User: The target is an Imm63 family immunity protein from Burkholderiaceae, and the binder is a nanobody.

Target sequence: MTNQDQVELDKIKAIVASMAARISAPSSLLPTYGSSEDMGRPHVEIDGCEYHLIVVEKGVEQYRTTAKSRDDLLFEIFRGVASSMGFEFEMQQARRDVDPRRIAFDRALSILGALDKNWEKRQKEHYDRVLAKSPLRT

Starting nanobody: EVQLVESGGRLVRTGGSLRLSCAASGSGIKLLIAGWFRQAPGKEREVVALILIYFHHTWHADFVKGRFTISRDNAKNTVYLQMNSLKPEDTAVYYCAAKDTELKKRYWGQGTQVTVSS

Predicted structure:
Amino acid sequence: MTNQDQVELDKIKAIVASMAARISAPSSLLPTYGSSEDMGRPHVEIDGCEYHLIVVEKGVEQYRTTAKSRDDLLFEIFRGVASSMGFEFEMQQARRDVDPRRIAFDRALSILGALDKNWEKRQKEHYDRVLAKSPLRT
Amino acid sequence: EVQLVESGGRLVRTGGSLRLSCAASGSGIKLLIAGWFRQAPGKEREVVALILIYFHHTWHADFVKGRFTISRDNAKNTVYLQMNSLKPEDTAVYYCAAKDTELKKRYWGQGTQVTVSS
Repeated sequence: MTNQDQVELDKIKAIVASMAARISAPSSLLPTYGSSEDMGRPHVEIDGCEYHLIVVEKGVEQYRTTAKSRDDLLFEIFRGVASSMGFEFEMQQARRDVDPRRIAFDRALSILGALDKNWEKRQKEHYDRVLAKSPLRT
Repeated sequence: EVQLVESGGRLVRTGGSLRLSCAASGSGIKLLIAGWFRQAPGKEREVVALILIYFHHTWHADFVKGRFTISRDNAKNTVYLQMNSLKPEDTAVYYCAAKDTELKKRYWGQGTQVTVSS
């Protein structure tokens, strides 16, 4: 990793911390930077002009998302954060009268929309595809 | 399909301790979030504690803070509830619940009875 990569990584860390504060995201839901905890929490790596969001568990890479821009990386980070916050909110509600995905998805979209309206739209398109495969219970 | 099996519920005295276990089984399923709920007779089911499986992130209801701790053992695919300083008010059937990573459904266990005597 170059000095320029480290500068960009530090900038991303600062931006993520600032955005997380705007949505009251717990720090435990944010990625680590430059290295993995090896427990499933995502970490960010930069390799020249590419941004990677990587999940490693027990020495095995589980997932990798590669973005060509800072904005796309930030979207991938915060769609994950918002999704986690939405699930926690849904489980705390303990509602049995509605499909729990409606509660979780609506909360995640609201959180993302507070950060970026285009991010909210992108995530809604994803949720619409999920629901097309497994429709909400009525 | 995921199956959740609770164990560890029994009769204990006020001030006692108990550890509940929730074993998850099922082909190829990774869990995103798990938790413990409880239901006393004549009461609605209420959330006790939650854990986001892939994060060091837990949440506990105010009525159990400082007394109960949720944790997990990824090697055994098991979630625990350590219950200390038990009170008669903690008497309930305790249920394990979880959601898988594909966000398809919430799974419930059959429940385990915890009874705290005066």

What does the binding site look like?

Expert: It centres on a target helix carrying hydrophobic F87 and M91 alongside acidic E88 and E90. Nearby, target L29 and the loop from M39 to P42 face the nanobody's CDR2. Numbering is sequential along each chain, not by an antibody scheme. All structures and effects here are computed rather than measured.

User: Binder F55 in CDR2 rests against target L29 and P42. Does F to Y at position 55 reduce affinity?

Expert: No, predicted affinity seems steady. Tyrosine keeps both contacts and also reaches target R41, so there appears to be room for its hydroxyl. The starting design remains the parent sequence, the best so far, on which each variant is built.

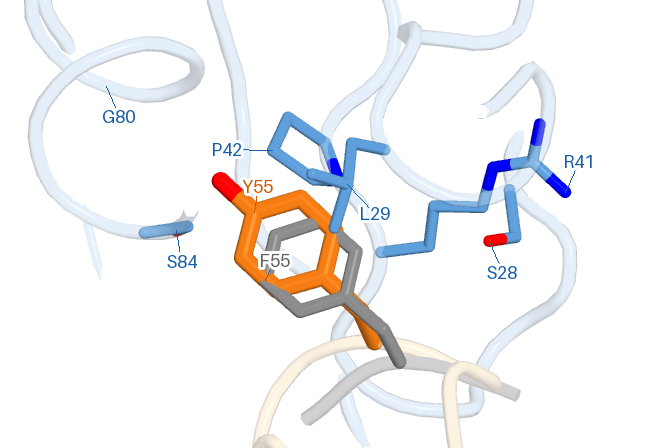
F to Y at position 55, with the old side chain gray, the new one orange, and target residues including L29, R41 and P42 blue. Only one of the repeated predictions is pictured each time, with dashes for its possible hydrogen bonds; some don't hold up in repeat predictions, and the text doesn't count them.

User: Binder L50 in CDR2 touches target M91. Indicate whether L to K at position 50 raises, lowers, or preserves binding.

Expert: It lowers predicted binding sharply, and the variant cannot be placed reliably on the target. A charged amine is probably a poor replacement for leucine beside a hydrophobic methionine. The parent sequence stays.

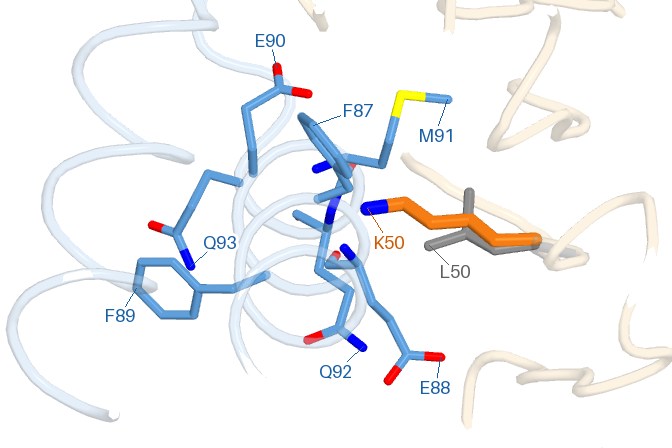
L to K at position 50, overlaid on the parent's pose near target E88, M91 and Q92.

User: Binder L103 in CDR3 lies against target F87. I'm curious whether L to Y at position 103 leaves the target bound more firmly.

Expert: No, about as firmly in the prediction, so leucine stays. Tyrosine still meets target F87 and adds R101, suggesting that a larger side chain fits here without being needed.

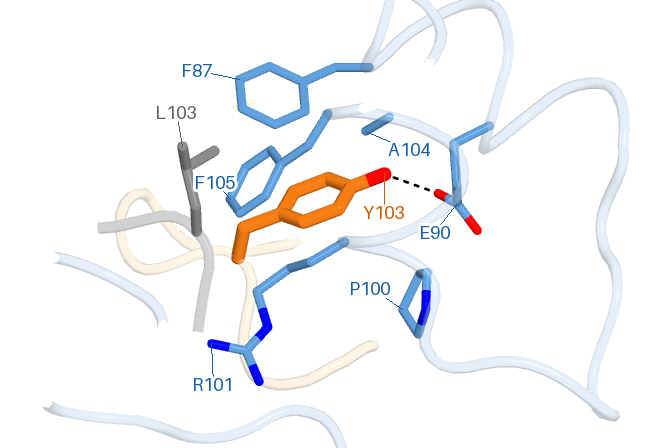
L to Y at position 103, near target F87, R101 and F105.

User: Binder I33 in CDR1 contacts target E88 and M91, while binder F55 contacts target L29 and P42. Do I to L at position 33 and F to A at position 55 together reduce affinity?

Expert: Yes, predicted affinity falls steeply, with no dependable pose, and neither is kept. Alanine removes the aromatic ring, and leucine moves a branch point beside the target helix. Either could spoil the fit, and this pair cannot separate them.

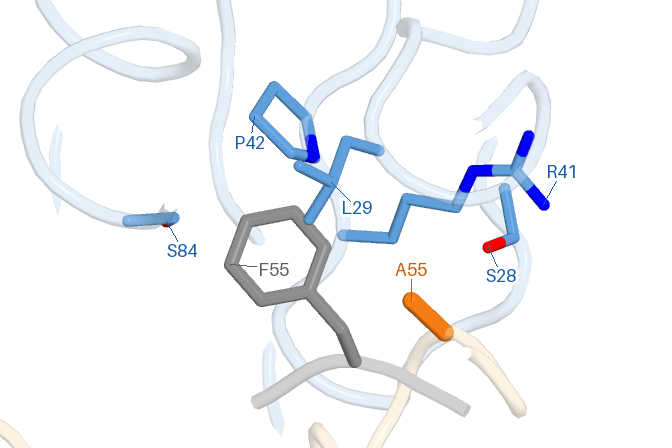
F to A at position 55, near target L29, R41 and P42.

User: What about I to P at position 33 with L to F at position 103? The isoleucine touches target E88 and M91, and the leucine target F87. Is binding raised, lowered, or preserved?

Expert: Predicted binding is greatly lowered, and the pose becomes uncertain. Proline is the likelier cause, since it constrains the backbone and position 103 accepts aromatic tyrosine, but neither substitution is isolated. Both are dropped.

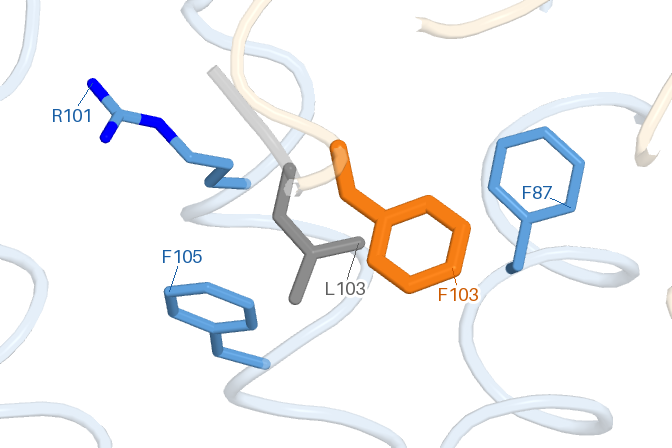
L to F at position 103, near target F87, R101 and F105.

User: Binder L50 touches target M91. Binder Y54, also in CDR2, lies on target G40 and shares a backbone hydrogen bond with target R41. Do L to I at position 50 and Y to L at position 54 give a firmer hold?

Expert: No, the modelled hold is about the same, so the parent sequence stands. Binder I50 contacts target E88, M91 and Q92, while binder L54 only grazes target M39, G40 and R41. The tyrosine ring may be dispensable, though a gain at one position could mask a loss at the other.

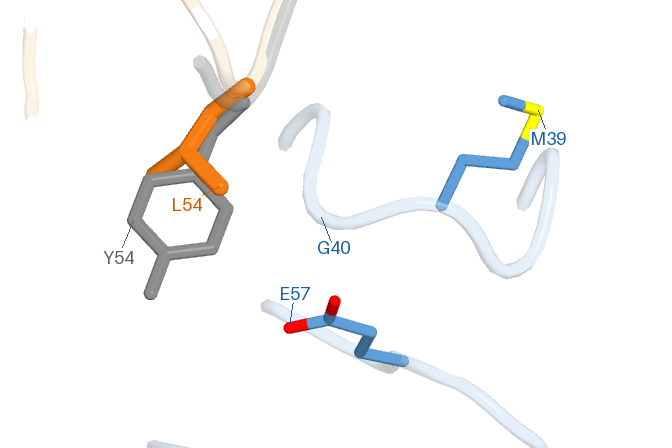
Y to L at position 54, near target M39, G40 and E57.

User: Binder K99 in CDR3 lies against target F87 and M91 and forms a salt bridge with E90. Does K to V at position 99 reduce affinity?

Expert: No, predicted affinity increases greatly, and this variant becomes the parent sequence. Valine keeps only the contact with target F87. Elsewhere, binder H57 settles against target S28, binder D73 forms a salt bridge with target K58, and binder N74 hydrogen bonds to target E57.

A compact hydrophobic residue probably suits the space beside target F87 better than lysine, whose charge is costly to pull out of water. The lost salt bridge may matter little because binder R106 also pairs with target E90.

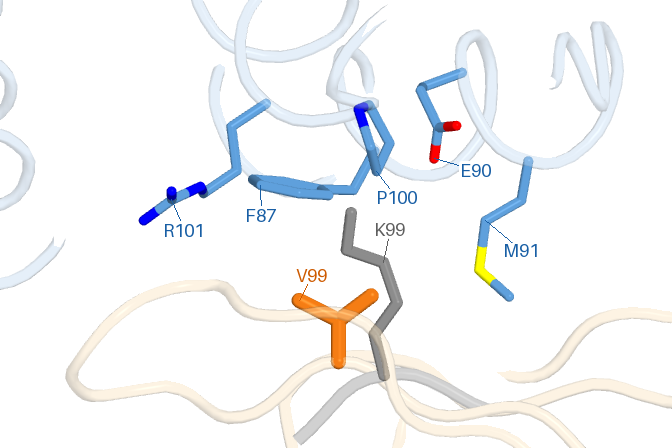
K to V at position 99, near target F87, E90 and M91.

User: Binder H57 in CDR2 touches target P26, S28 and L29 and hydrogen bonds to S28 and E88. Binder R106 in CDR3 pairs with target E90 and touches M91 and P100. Indicate how H to R at position 57 with R to W at position 106 affects binding.

Expert: It lowers predicted binding severely, leaving no trustworthy pose, so both are discarded. Arginine may be too long for the histidine's hydrogen bonds, and tryptophan cannot form a salt bridge. Either or both could be responsible.

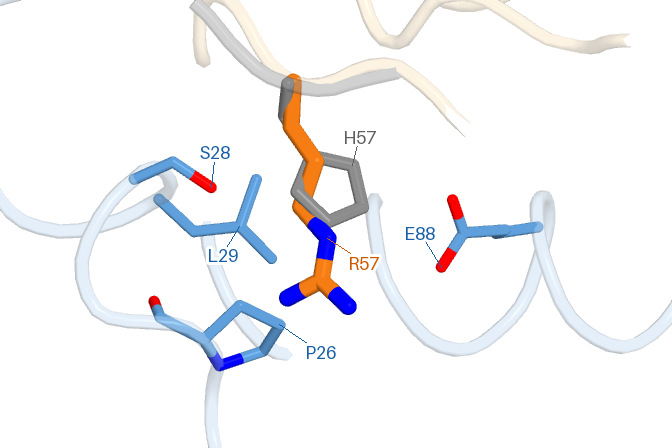
H to R at position 57, overlaid on the parent's pose near target P26, S28, L29 and E88.

User: Binder K105 in CDR3 only brushes target R101 and S134. Does K to E at position 105 leave the target bound more firmly?

Expert: No, just as firmly in the model, and lysine stays. Glutamate forms salt bridges with target R101 and R137 and a hydrogen bond to S134. These may simply replace equally good interactions with water.

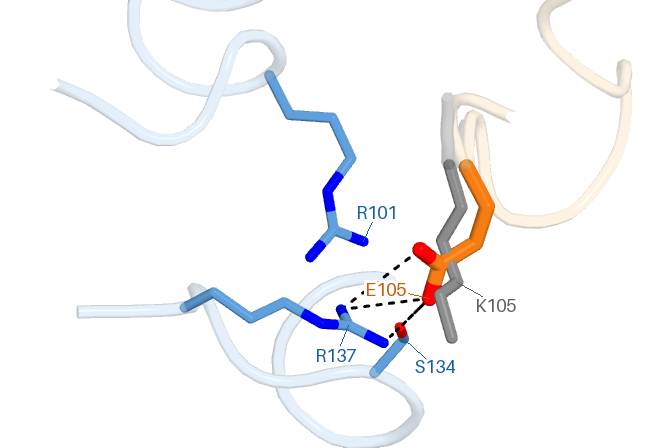
K to E at position 105, near target R101, S134 and R137.

User: Binder F55 sits on target L29 and P42, and its CDR2 neighbour H56 touches target M39 and hydrogen bonds to E37. Do F to R at position 55 and H to W at position 56 reduce affinity?

Expert: No, computed affinity seems steady, and the parent sequence is unchanged. Arginine keeps the phenylalanine's contacts, perhaps because its long hydrocarbon stem stands in for the ring. Tryptophan lies against target M39 and R41, while binder L52 loses touch with target L29.

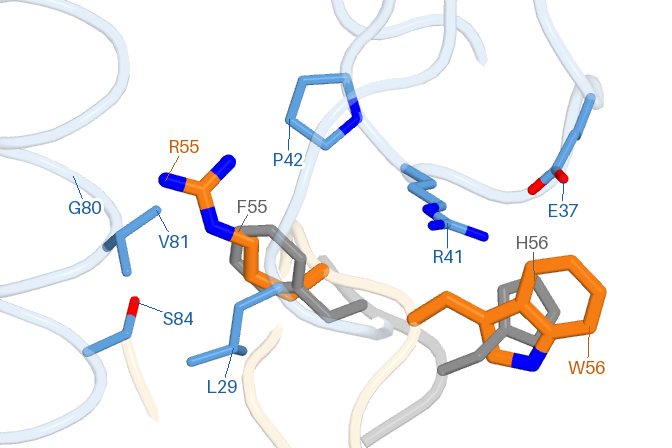
F to R at position 55 and H to W at position 56, near target L29, E37, R41 and P42.

User: Binder L50 now contacts target E88 and M91, and binder K105 skims target R101 and S134. Does L to K at position 50 with K to E at position 105 raise, lower, or preserve binding?

Expert: It lowers predicted binding a great deal, so neither is kept. Binder K50 retains both contacts and hydrogen bonds to the backbone of target E88, while binder E105 touches target P100 and pairs with R137. Binder L103 trades target K133 for F105, binder I33 loses target E88, and binder D73 loses its salt bridge.

The glutamate alone is neutral, which points to the lysine. One hydrogen bond probably cannot repay the cost of burying its charge.

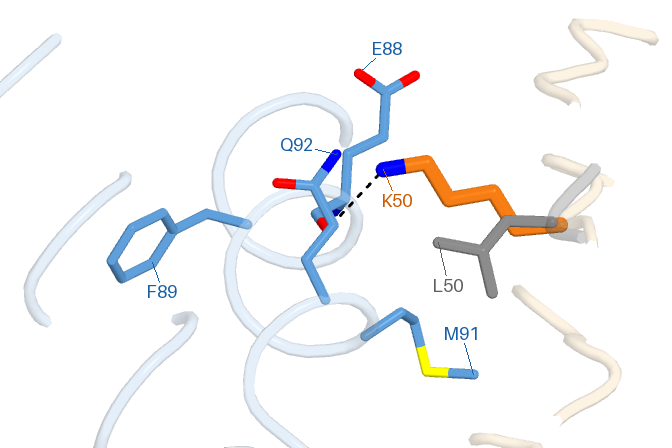
L to K at position 50, near target E88, M91 and Q92.

User: Would F to E at position 55, replacing the ring against target L29 and P42, hold the target more firmly?

Expert: No, far less firmly by prediction, so phenylalanine stays. Glutamate touches target L29 and hydrogen bonds to S84, but the nanobody shifts. Binder L103 loses target K133 and S134, and binder K104 loses target F87. Since arginine is tolerated here in a paired variant, the trouble is probably a shorter, acidic side chain on this hydrophobic patch, rather than charge of any kind.

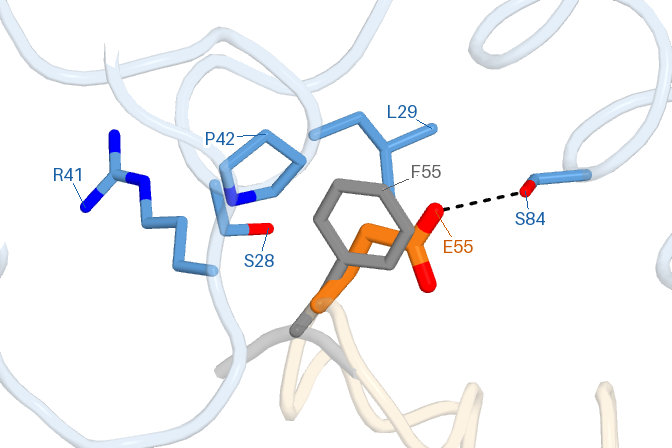
F to E at position 55, near target L29, P42 and S84.

User: Binder L52 in CDR2 rests on target L29 and S84, and binder H56 contacts target E37 and M39. Do L to Q at position 52 and H to P at position 56 reduce affinity?

Expert: No, predicted affinity increases, and both substitutions enter the parent sequence. Glutamine keeps the leucine's contacts and adds hydrogen bonds to target E88 and the backbone of S84. Proline lies against target S28 and R41. Binder F55 also gains target S28, while binder D73 loses its salt bridge to target K58.

Glutamine may satisfy polar groups on the helix, and proline may stiffen CDR2, but neither can be credited alone.

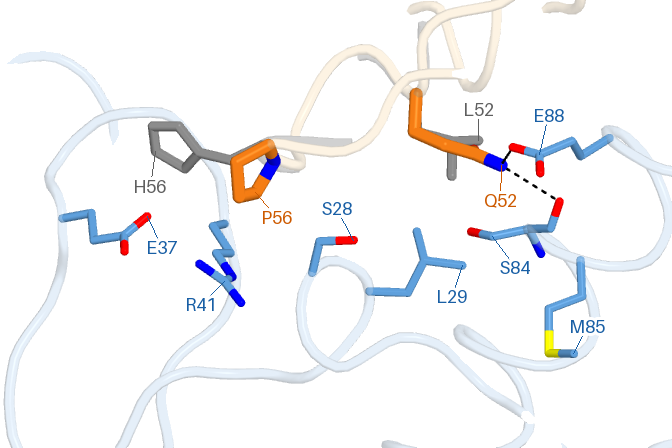
L to Q at position 52 and H to P at position 56, near target S28, L29, R41, S84 and E88.

User: Binder Q52 makes those hydrogen bonds, and binder K104 in CDR3 touches target F87, R101 and F105. Indicate what Q to M at position 52 with K to G at position 104 does to binding.

Expert: It preserves predicted binding, and neither is adopted. Methionine meets target L29 and S84 without the hydrogen bonds, and glycine scarcely reaches target F87 and R101. This suggests that neither those bonds nor the lysine side chain is essential.

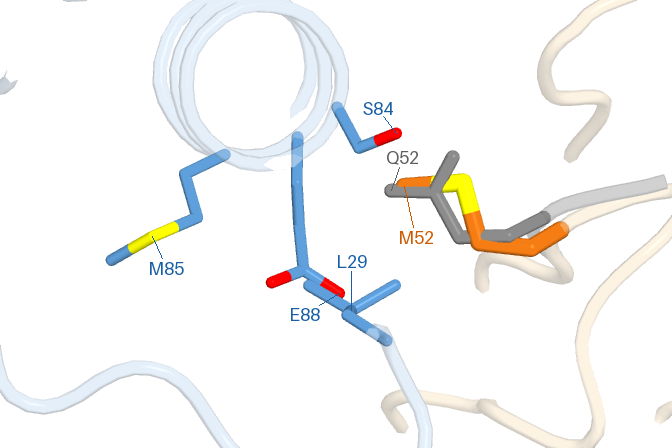
Q to M at position 52, near target L29, S84 and E88.

User: Binder L32 in CDR1 leans on target F87. I'm curious whether L to Y at position 32 gives a firmer hold.

Expert: No, the expected hold is much the same, so leucine stays. Tyrosine touches target S83 and F87 and hydrogen bonds to S83 and S84. However, binder Q52 loses its bond to target E88, and binder F55 loses target S28, so gains and losses may cancel.

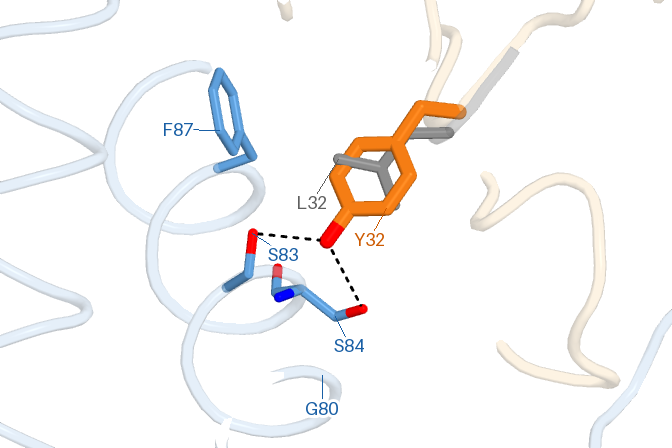
L to Y at position 32, near target S83, S84 and F87.

User: Binder F55 now covers target S28, L29, R41 and P42, while binder E102 in CDR3 hardly reaches target V130. Do F to V at position 55 and E to N at position 102 reduce affinity?

Expert: Yes, predicted affinity decreases, and both are dropped. Valine reaches only target L29, and asparagine remains peripheral. Binder E44 loses a salt bridge to target R96, and binder L103 loses its backbone hydrogen bond to target R101 and its contact with K133. The smaller side chain at position 55 is the likelier cause, though it is not isolated.

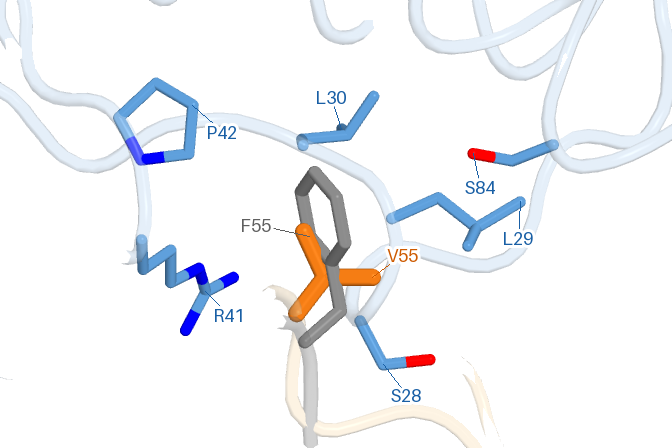
F to V at position 55, near target S28, L29, R41 and P42.

User: With binder L50 against target E88 and M91, does L to I at position 50 alone raise, lower, or preserve binding?

Expert: It preserves computed binding, and the parent sequence stands. Isoleucine keeps both contacts, so a similarly sized hydrophobic residue seems to serve equally well. Elsewhere, binder K30 gains a hydrogen bond to target Q62, and binder E44 loses its pairing with target R96.

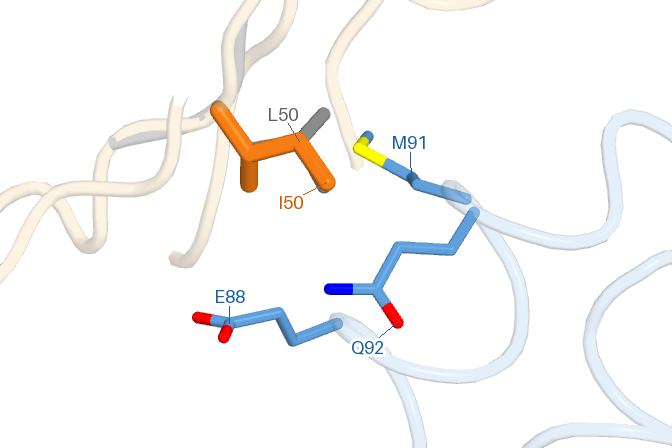
L to I at position 50, near target E88, M91 and Q92.

User: Binder E102 makes only glancing contact with target V130. Does E to Y at position 102 leave the target bound more firmly?

Expert: No, just as firmly in the prediction, so glutamate stays. Tyrosine hydrogen bonds to target K133, but such a bond at the interface's edge probably competes with water.

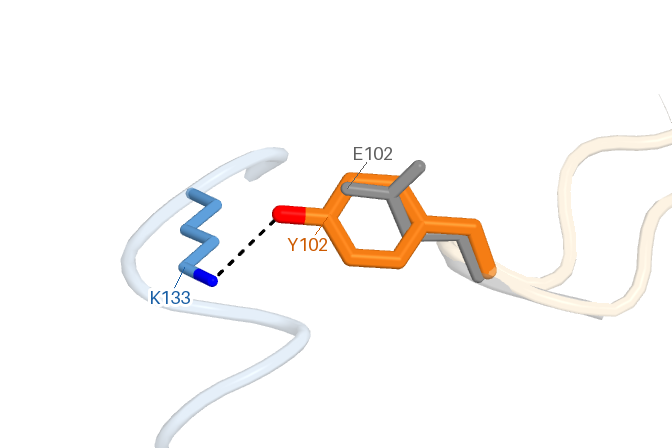
E to Y at position 102, near target K133.

User: Which variant comes out best overall?

Expert: The one combining K to V at position 99, L to Q at position 52 and H to P at position 56. It is predicted to bind far better than the start, with a confidently modelled interface.

Its sequence: EVQLVESGGRLVRTGGSLRLSCAASGSGIKLLIAGWFRQAPGKEREVVALIQIYFPHTWHADFVKGRFTISRDNAKNTVYLQMNSLKPEDTAVYYCAAVDTELKKRYWGQGTQVTVSS

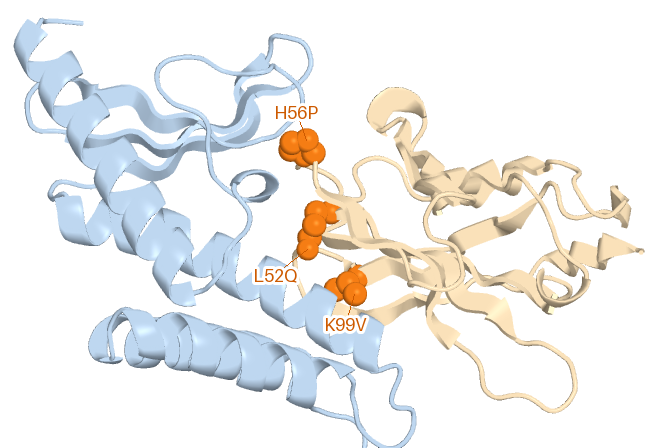
The whole final complex, with the target pale blue, the binder pale orange, and side chains that differ from the start as orange spheres.

User: What does this target want from a binder?

Expert: The predictions favor hydrophobic cover for target F87 and M91, supplied by binder L32, I33, leucine or isoleucine at 50, and especially a compact valine at 99. They favor a large side chain at binder position 55, such as phenylalanine or tyrosine, over target L29 and P42, with binder Q52 and P56 together nearby. Binder H57 and R106 provide polar partners for target E88 and E90. Like binder I33, they look worth keeping, though that evidence comes from paired substitutions.

The predictions argue against lysine at binder positions 50 and 99, glutamate at 55, and probably small residues at 55 or proline at 33. Extra polar contacts from binder positions 32, 102 and 105 bring no clear predicted gain, so a close hydrophobic fit at the centre appears to matter more.